The target is a DUF4178 domain-containing protein from Acinetobacter. Its site combines a β-sheet, an exposed strand that can pair with a strand of the binder, and a C-terminal helical region rich in hydrophobic side chains.

Target sequence: MIKATIMEPSRPLLKTICFTDSLGGCFRIAYFDKNGVPVLERWDEVHLDKSRIQSTSILVGADYKLVAYRTHLWNSQNKPLGSEDYKLVDDEFQLINRCVIEIYSPNDPIRRKDIWYDSNNNPRYMCIEENDNFKIYTPDGQEIDVEGYGVFFYENLKDFETIDEIVQQILKAATEKLLAG

The binder is a 64-residue miniprotein with one helix and three strands.

Starting sequence: GIDEDELAFFLKASLKELFELAKKSKKRFVSVEFFITDSDGNVYSVELIYDKKKDKLIVFIEEL

This is the structural model for those sequences.
Amino acid sequence: MIKATIMEPSRPLLKTICFTDSLGGCFRIAYFDKNGVPVLERWDEVHLDKSRIQSTSILVGADYKLVAYRTHLWNSQNKPLGSEDYKLVDDEFQLINRCVIEIYSPNDPIRRKDIWYDSNNNPRYMCIEENDNFKIYTPDGQEIDVEGYGVFFYENLKDFETIDEIVQQILKAATEKLLAG
Amino acid sequence: GIDEDELAFFLKASLKELFELAKKSKKRFVSVEFFITDSDGNVYSVELIYDKKKDKLIVFIEEL
């Protein structure tokens, strides 16, 4: 029997509907925008060995068309293994990105490495947590300018006066460097 | 193109949830994610990661 466990919501919406199993665990969360239109659904599958798959699905329009989803995988010790991204292409979901996560011992200067692969299973980049810093590298170890890859850093968040100020910084960076072209 | 008002709405809501999660969680890193579509139907994932120790926000935006 698969038991579902609901993690903290990853997406803030005006309304959230939680579906629970017989043990009181929320195994499915649906998120709705301010107009009541469903925009995201998260689904947890918890296997008997306590390994789990969390799916985050994107639903579009009034008929709730599924257009993309991302899976996250954890092993039986609650350690993340990776993720996979799927996109609807010609009525079939195709793998477009895959992440493999390597966790190192606490005494290692490298604590965690996330290796991202393209749809042809070629490595594209690695995100490495080293000495309390996240950095991004090419597969051969060259540090890269991450803003062209859609990664942005904002430090000293306490110095921002409002959340709106943070939002505008992110919006400006995203639209100028990534989404405009 | 991306609807900037929609993106701003989800960014603001996600940041509020992220900081509330940071208050409740014992973990150093907390994260939230959402997805947005553009007018051509392209889907983007947006993940916000907050490092409580360094007071640092990491934003990942990726076209799926």

All structures and binding effects described here come from computation rather than experiment. Each step mutates the parent, meaning the best design so far.

Swap in R28Q and the binder is predicted to end up stronger. This loop position trades a salt bridge with the target's D132 for a hydrogen bond to that residue's backbone. Binder I49 also gains contact with target F134, suggesting that the neutral amide lets this region settle closer. The variant becomes the parent.

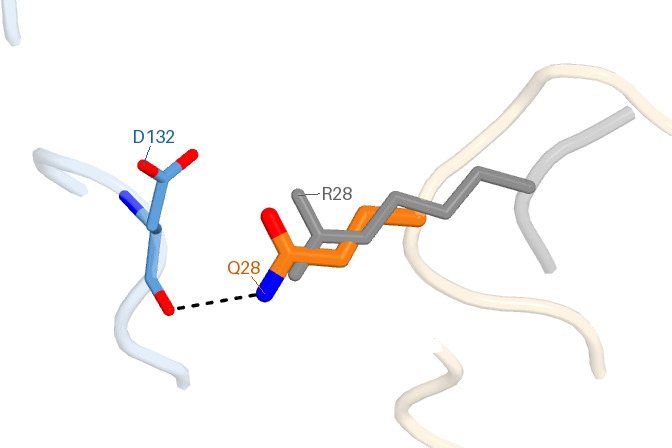
R28Q beside target D132, with the old side chain gray, the new one orange and the target blue. Each close-up shows one of several predicted models, with close polar atoms joined by dashes; the text follows the consensus of the predictions, so the two can differ.

For E4R, the predicted takeaway is that binding holds steady. The glutamate, in the binder's helix, only grazes target L171 and T175, whereas arginine rests against the first and hydrogen-bonds to the second. These additions bring no evident gain, and the parent stays.

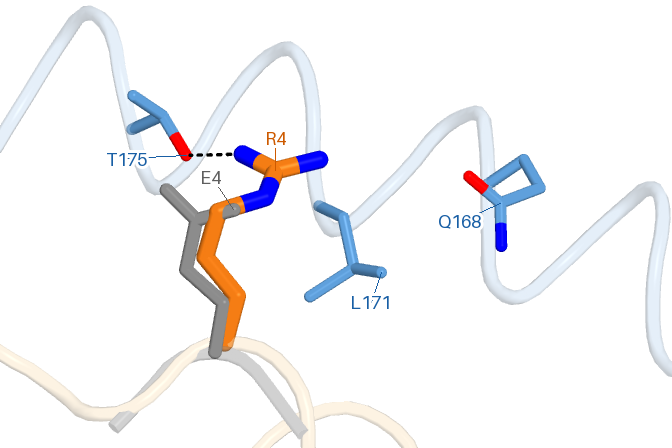
E4R with target Q168, L171 and T175.

Following I58V, the binder is expected to bind more weakly. In the binder's third strand, isoleucine touches both F134 and F153 of the target, but valine keeps only F153. The missing methyl group probably helps span the two rings, so isoleucine is retained.

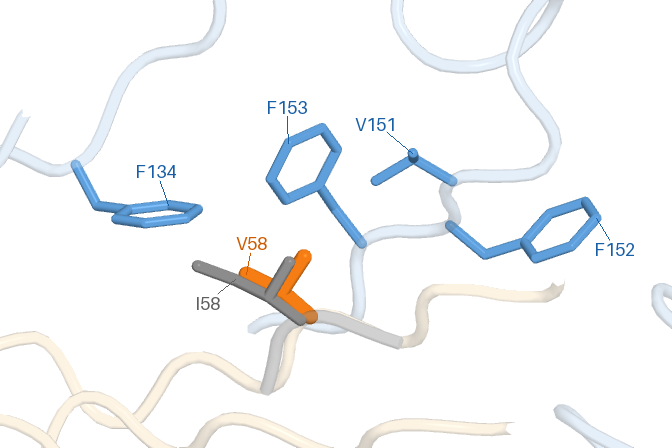
I58V with target F134 and F153.

V59L: no predicted change in binding. This third-strand residue keeps its backbone pairing with target F152 and its contact with I170, though it loses Y154. The site seems to tolerate either aliphatic side chain, and the parent keeps valine.

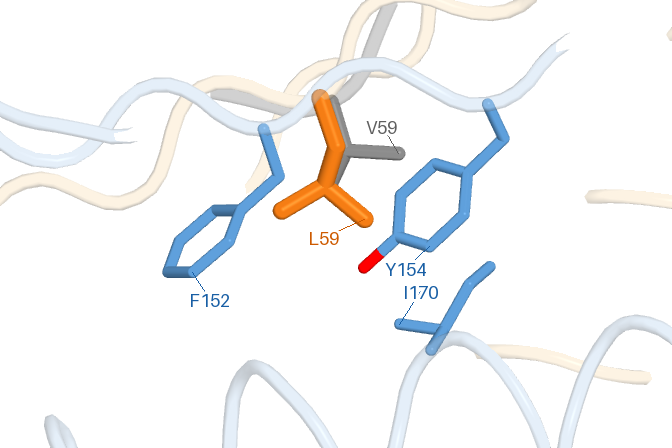
V59L with target F152, Y154 and I170.

The modelled interaction between the target and the Q28S variant suffers. Serine holds no lasting contact, apparently being too short to reach target D132 as glutamine does. Binder F29 and I49 also lose touch with target F134. Glutamine stays.

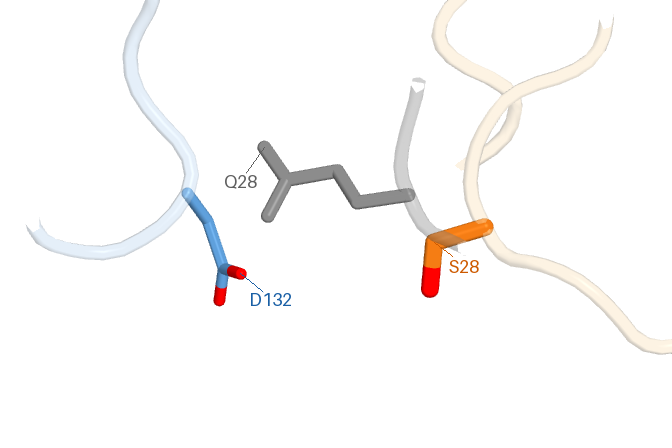
Q28S beside target D132.

Swap in L7H and L15I together and the predicted binder is weaker. Both lie in its helix. The more polar histidine scarcely meets target L171, against which leucine sat, while I15 preserves the contacts with target I163 and I166. Position 7 is the likelier cause, but the pair cannot be separated, and neither is kept.

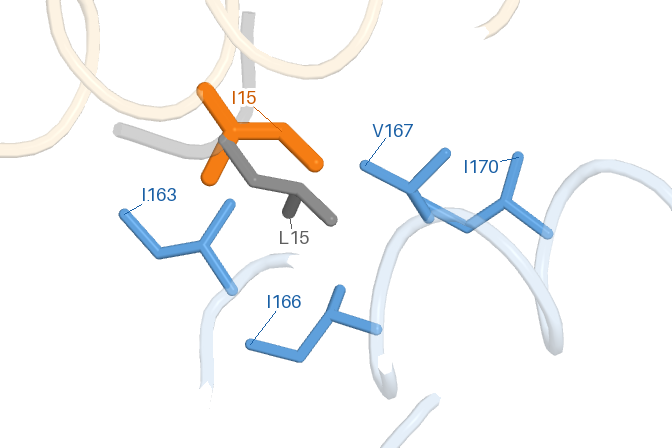
L15I with target I163, I166, V167 and I170.

With L7F, the takeaway is that computed binding improves. Phenylalanine maintains the contact with target L171 and extends to A174. A broad nonpolar ring plausibly covers more of this helical surface, enough to offset the loss of binder S45's hydrogen bond to target R70. This is the new parent.

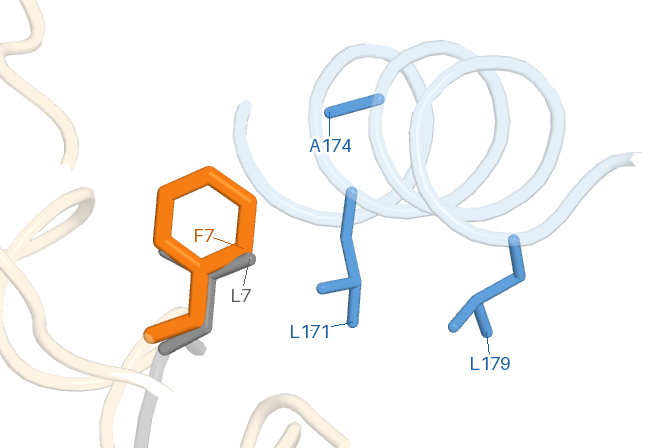
L7F with target L171, A174 and L179.

Following F29E and F60M, predicted binding is weaker. In the binder's first strand, F29 lies against target E129, D132, N133 and F134; glutamate keeps none of them, perhaps repelled by the two acids. In the third strand, methionine gives up F60's contacts with target Y125, I136 and V151. The binder also shifts position, further obscuring each mutation's share. Both are dropped.

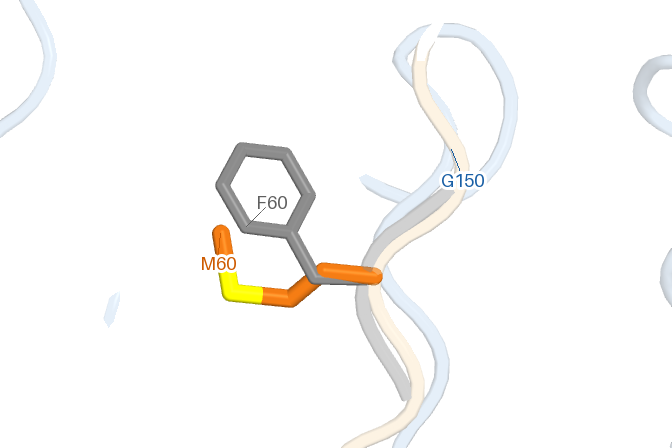
F60M near target G150, with the old binder overlaid on the new pose.

L57V with I61Y: a much worse binder in the prediction. Both third-strand positions lose their backbone pairing, 57 with target Y154 and 61 with G150. The bulky tyrosine leaves target F152 for V151, K177 and L178. Disrupted strand pairing probably explains the large loss, although either mutation could drive it. The parent stands.

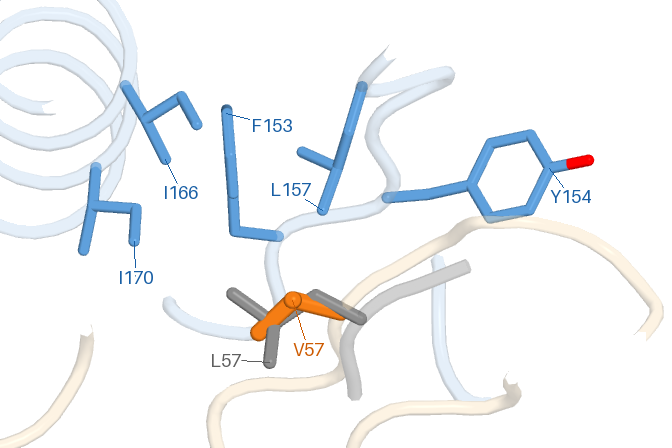
L57V with target F153, Y154 and L157.

The predicted interaction of the target with the F35K, K56Y variant suffers badly. F35, in the binder's first strand, nestles among target L40, T56, I58 and R70. Lysine abandons these contacts and puts a positive charge near R70. Because the new third-strand tyrosine still touches target F153 and E155, suspicion falls mainly on F35K, without proof. Neither is adopted.

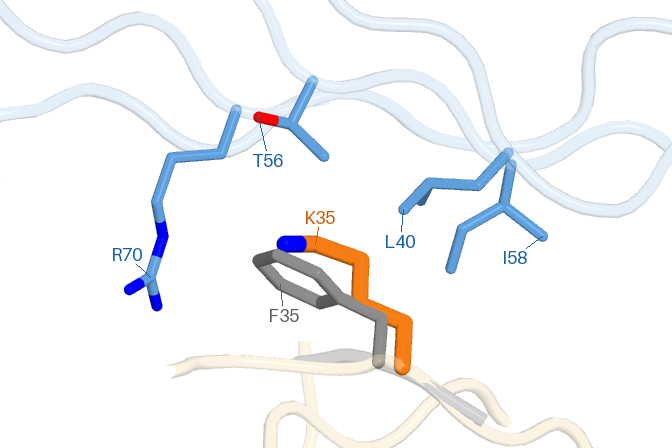
F35K with target L40, T56, I58 and R70.

Swap in F19L and F60Y and the binder is expected to end up far weaker. On its helix, leucine keeps target I163 but loses L157 and I166. Tyrosine at 60 keeps V151 but loses Y125 and I136, and the whole binder shifts. Reduced nonpolar coverage and a poorly accommodated hydroxyl may both contribute. Both phenylalanines remain.

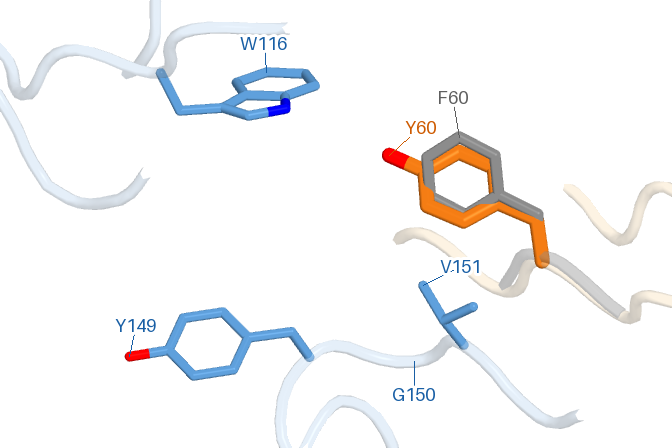
F60Y with target W116, Y149, G150 and V151, with the old binder overlaid on the new pose.

For E4R, now made in a parent carrying F7, the takeaway is that predicted binding deteriorates. Here glutamate sits against target L171 and T175, while arginine only brushes them. A mutation that was neutral earlier can thus be costly, possibly because F7 alters how this end of the helix sits. E4 stays.

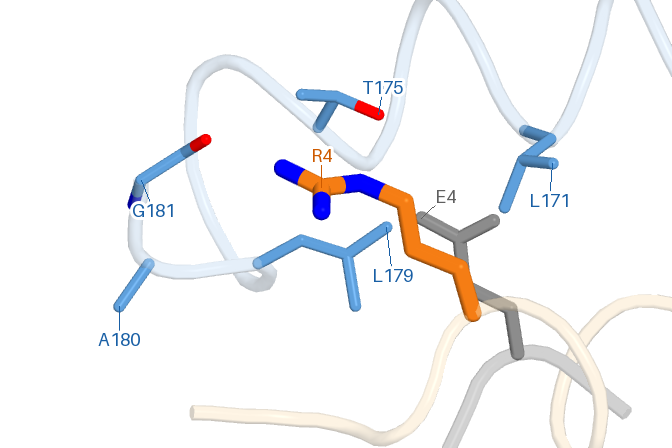
E4R with target L171, T175 and L179.

Following T37V and I61M, the binder is predicted to bind more strongly. In its first strand, valine replaces a hydroxyl with a methyl and adds target I58 to an existing contact with V60. Flexible methionine preserves the backbone pairing with target G150 while its side chain moves from F152 to L178. Binder E17 also gains a hydrogen bond to target Y31 and a salt bridge with R42. The credit cannot be divided, and both mutations enter the parent.

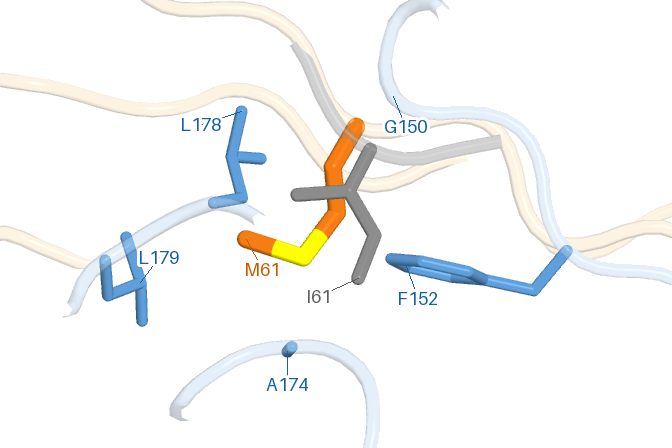
I61M with target G150, F152 and L178.

F29L with D51R: a far worse binder, by computation. Arginine in the binder's second strand gains a salt bridge with target E129 and a hydrogen bond to the backbone of D132. Leucine, however, loses nearly all of F29's contacts, and binder Q28 loses its own bond to D132. The new polar interactions may not repay the missing ring, or arginine may displace its neighbors. The pair is discarded.

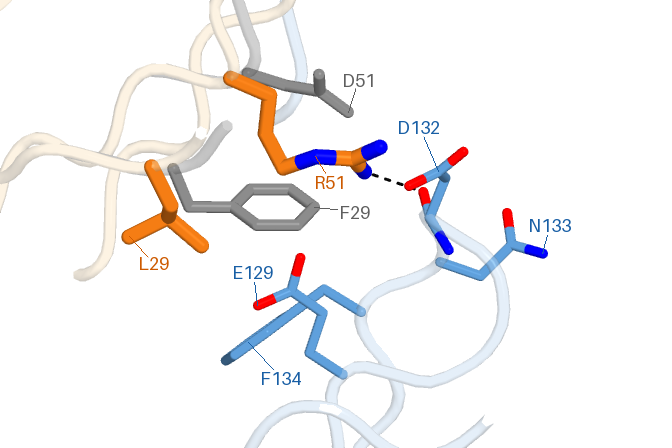
F29L and D51R with target E129, D132, N133 and F134.

The computed interaction between the target and the E33S variant suffers. This first-strand glutamate hydrogen-bonds to target T56 and H72, forms a salt bridge with R70, and bonds through its backbone to R42. Serine manages only a hydrogen bond to R70, presumably lacking the reach and charge for the rest. Glutamate is kept.

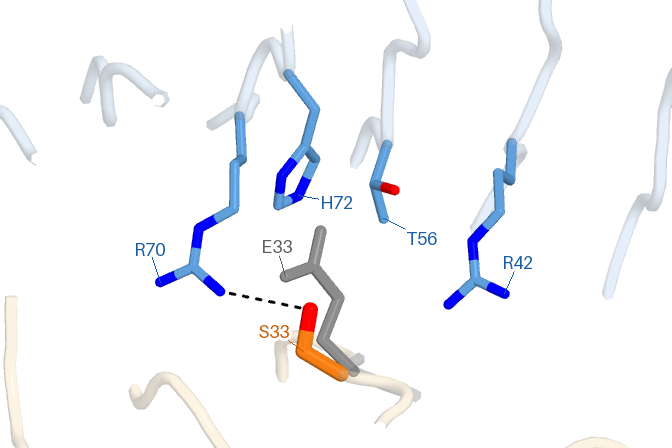
E33S with target R42, T56, R70 and H72.

Swap in L64S and the modelled binder ends up much weaker. Its C-terminal leucine lies against target D85, K87 and I96, with a backbone hydrogen bond to K87. Small, polar serine loses that bond and makes only glancing contact. The binder's helix also loses its contacts with target Y31, so leucine, which stays, may anchor more than its own surroundings.

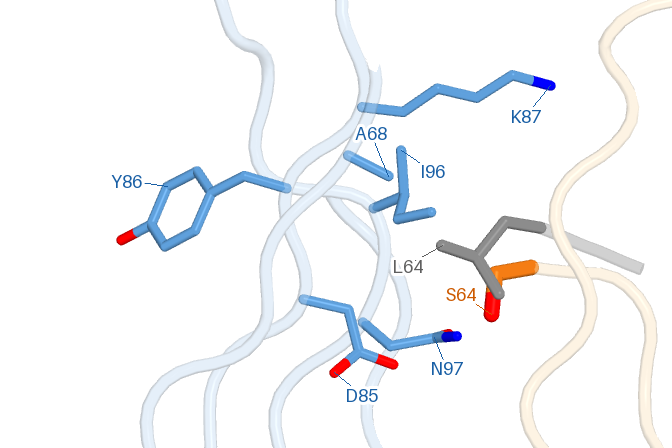
L64S with target D85, K87 and I96.

For F19Y with D55F, the takeaway is that expected binding deteriorates. The helix tyrosine leaves target L157 and I163 for F160. At the start of the third strand, D55 forms a web of hydrogen bonds with the backbone of target N156, L157 and K158; phenylalanine merely touches K158. Either loss could account for the result, and the parent is unchanged.

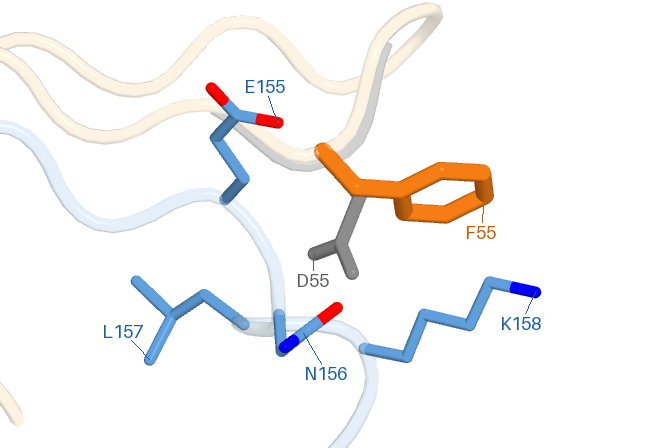
D55F with target E155, N156, L157 and K158.

Following F60H, the binder is predicted to bind far more weakly. Histidine keeps target V151 and gains a hydrogen bond to the backbone of Y149, but loses Y125. Distant contacts with target Y31 also disappear. This single mutation supports what the paired F60M and F60Y changes suggest: the position seems to need a large, wholly nonpolar ring. F60 is retained.

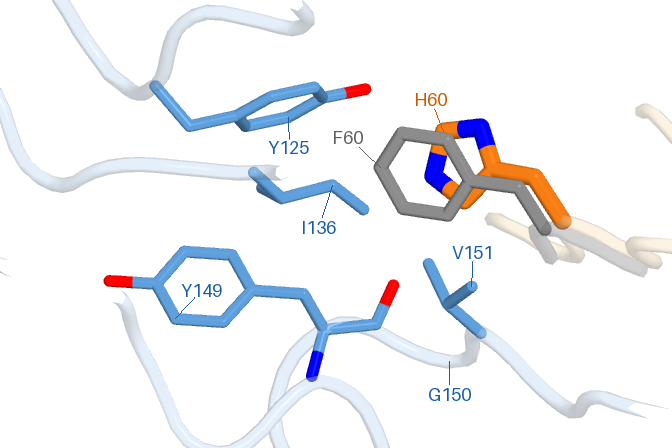
F60H with target Y125, Y149, G150 and V151.

The best design carries R28Q, L7F, T37V and I61M. It is predicted to bind far better than the starting design, with a confidently modelled interface.

Final sequence: GIDEDEFAFFLKASLKELFELAKKSKKQFVSVEFFIVDSDGNVYSVELIYDKKKDKLIVFMEEL

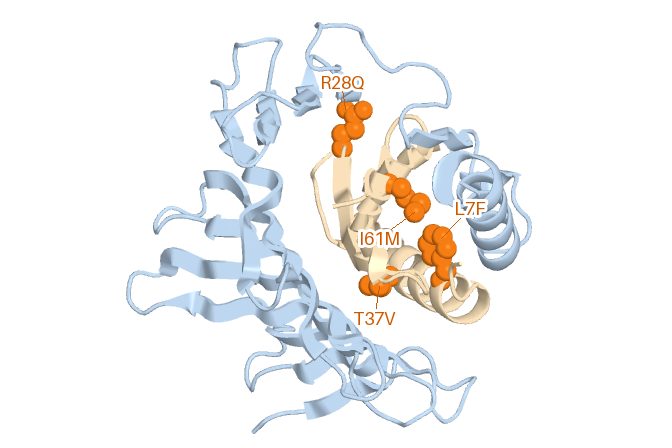
The final complex, with the target pale blue, the binder pale orange and the mutated side chains as orange spheres.

The predictions favor a binder whose third strand pairs with the target from G150 to L157, through binder D55, L57, V59 and M61. Along that strand, they favor isoleucine at 58 to span target F134 and F153, valine or leucine at 59, and phenylalanine at 60 against Y125 and V151. A terminal leucine at 64 should reach target I96.

Elsewhere they favor nonpolar coverage: binder F7 on target L171 and A174, and, on the less certain evidence of paired mutations, F19 by L157 and I163, F29 by F134, and F35 and V37 on the sheet around I58. Polar side chains do best with the reach to meet specific partners, as binder Q28 does with the backbone of target D132 and E33 with T56, R70 and H72. The changes to avoid, by these predictions, are shortening those side chains, making hydrophobic anchors smaller or more polar, placing positive charge beside target R70, and disturbing the strand pairing.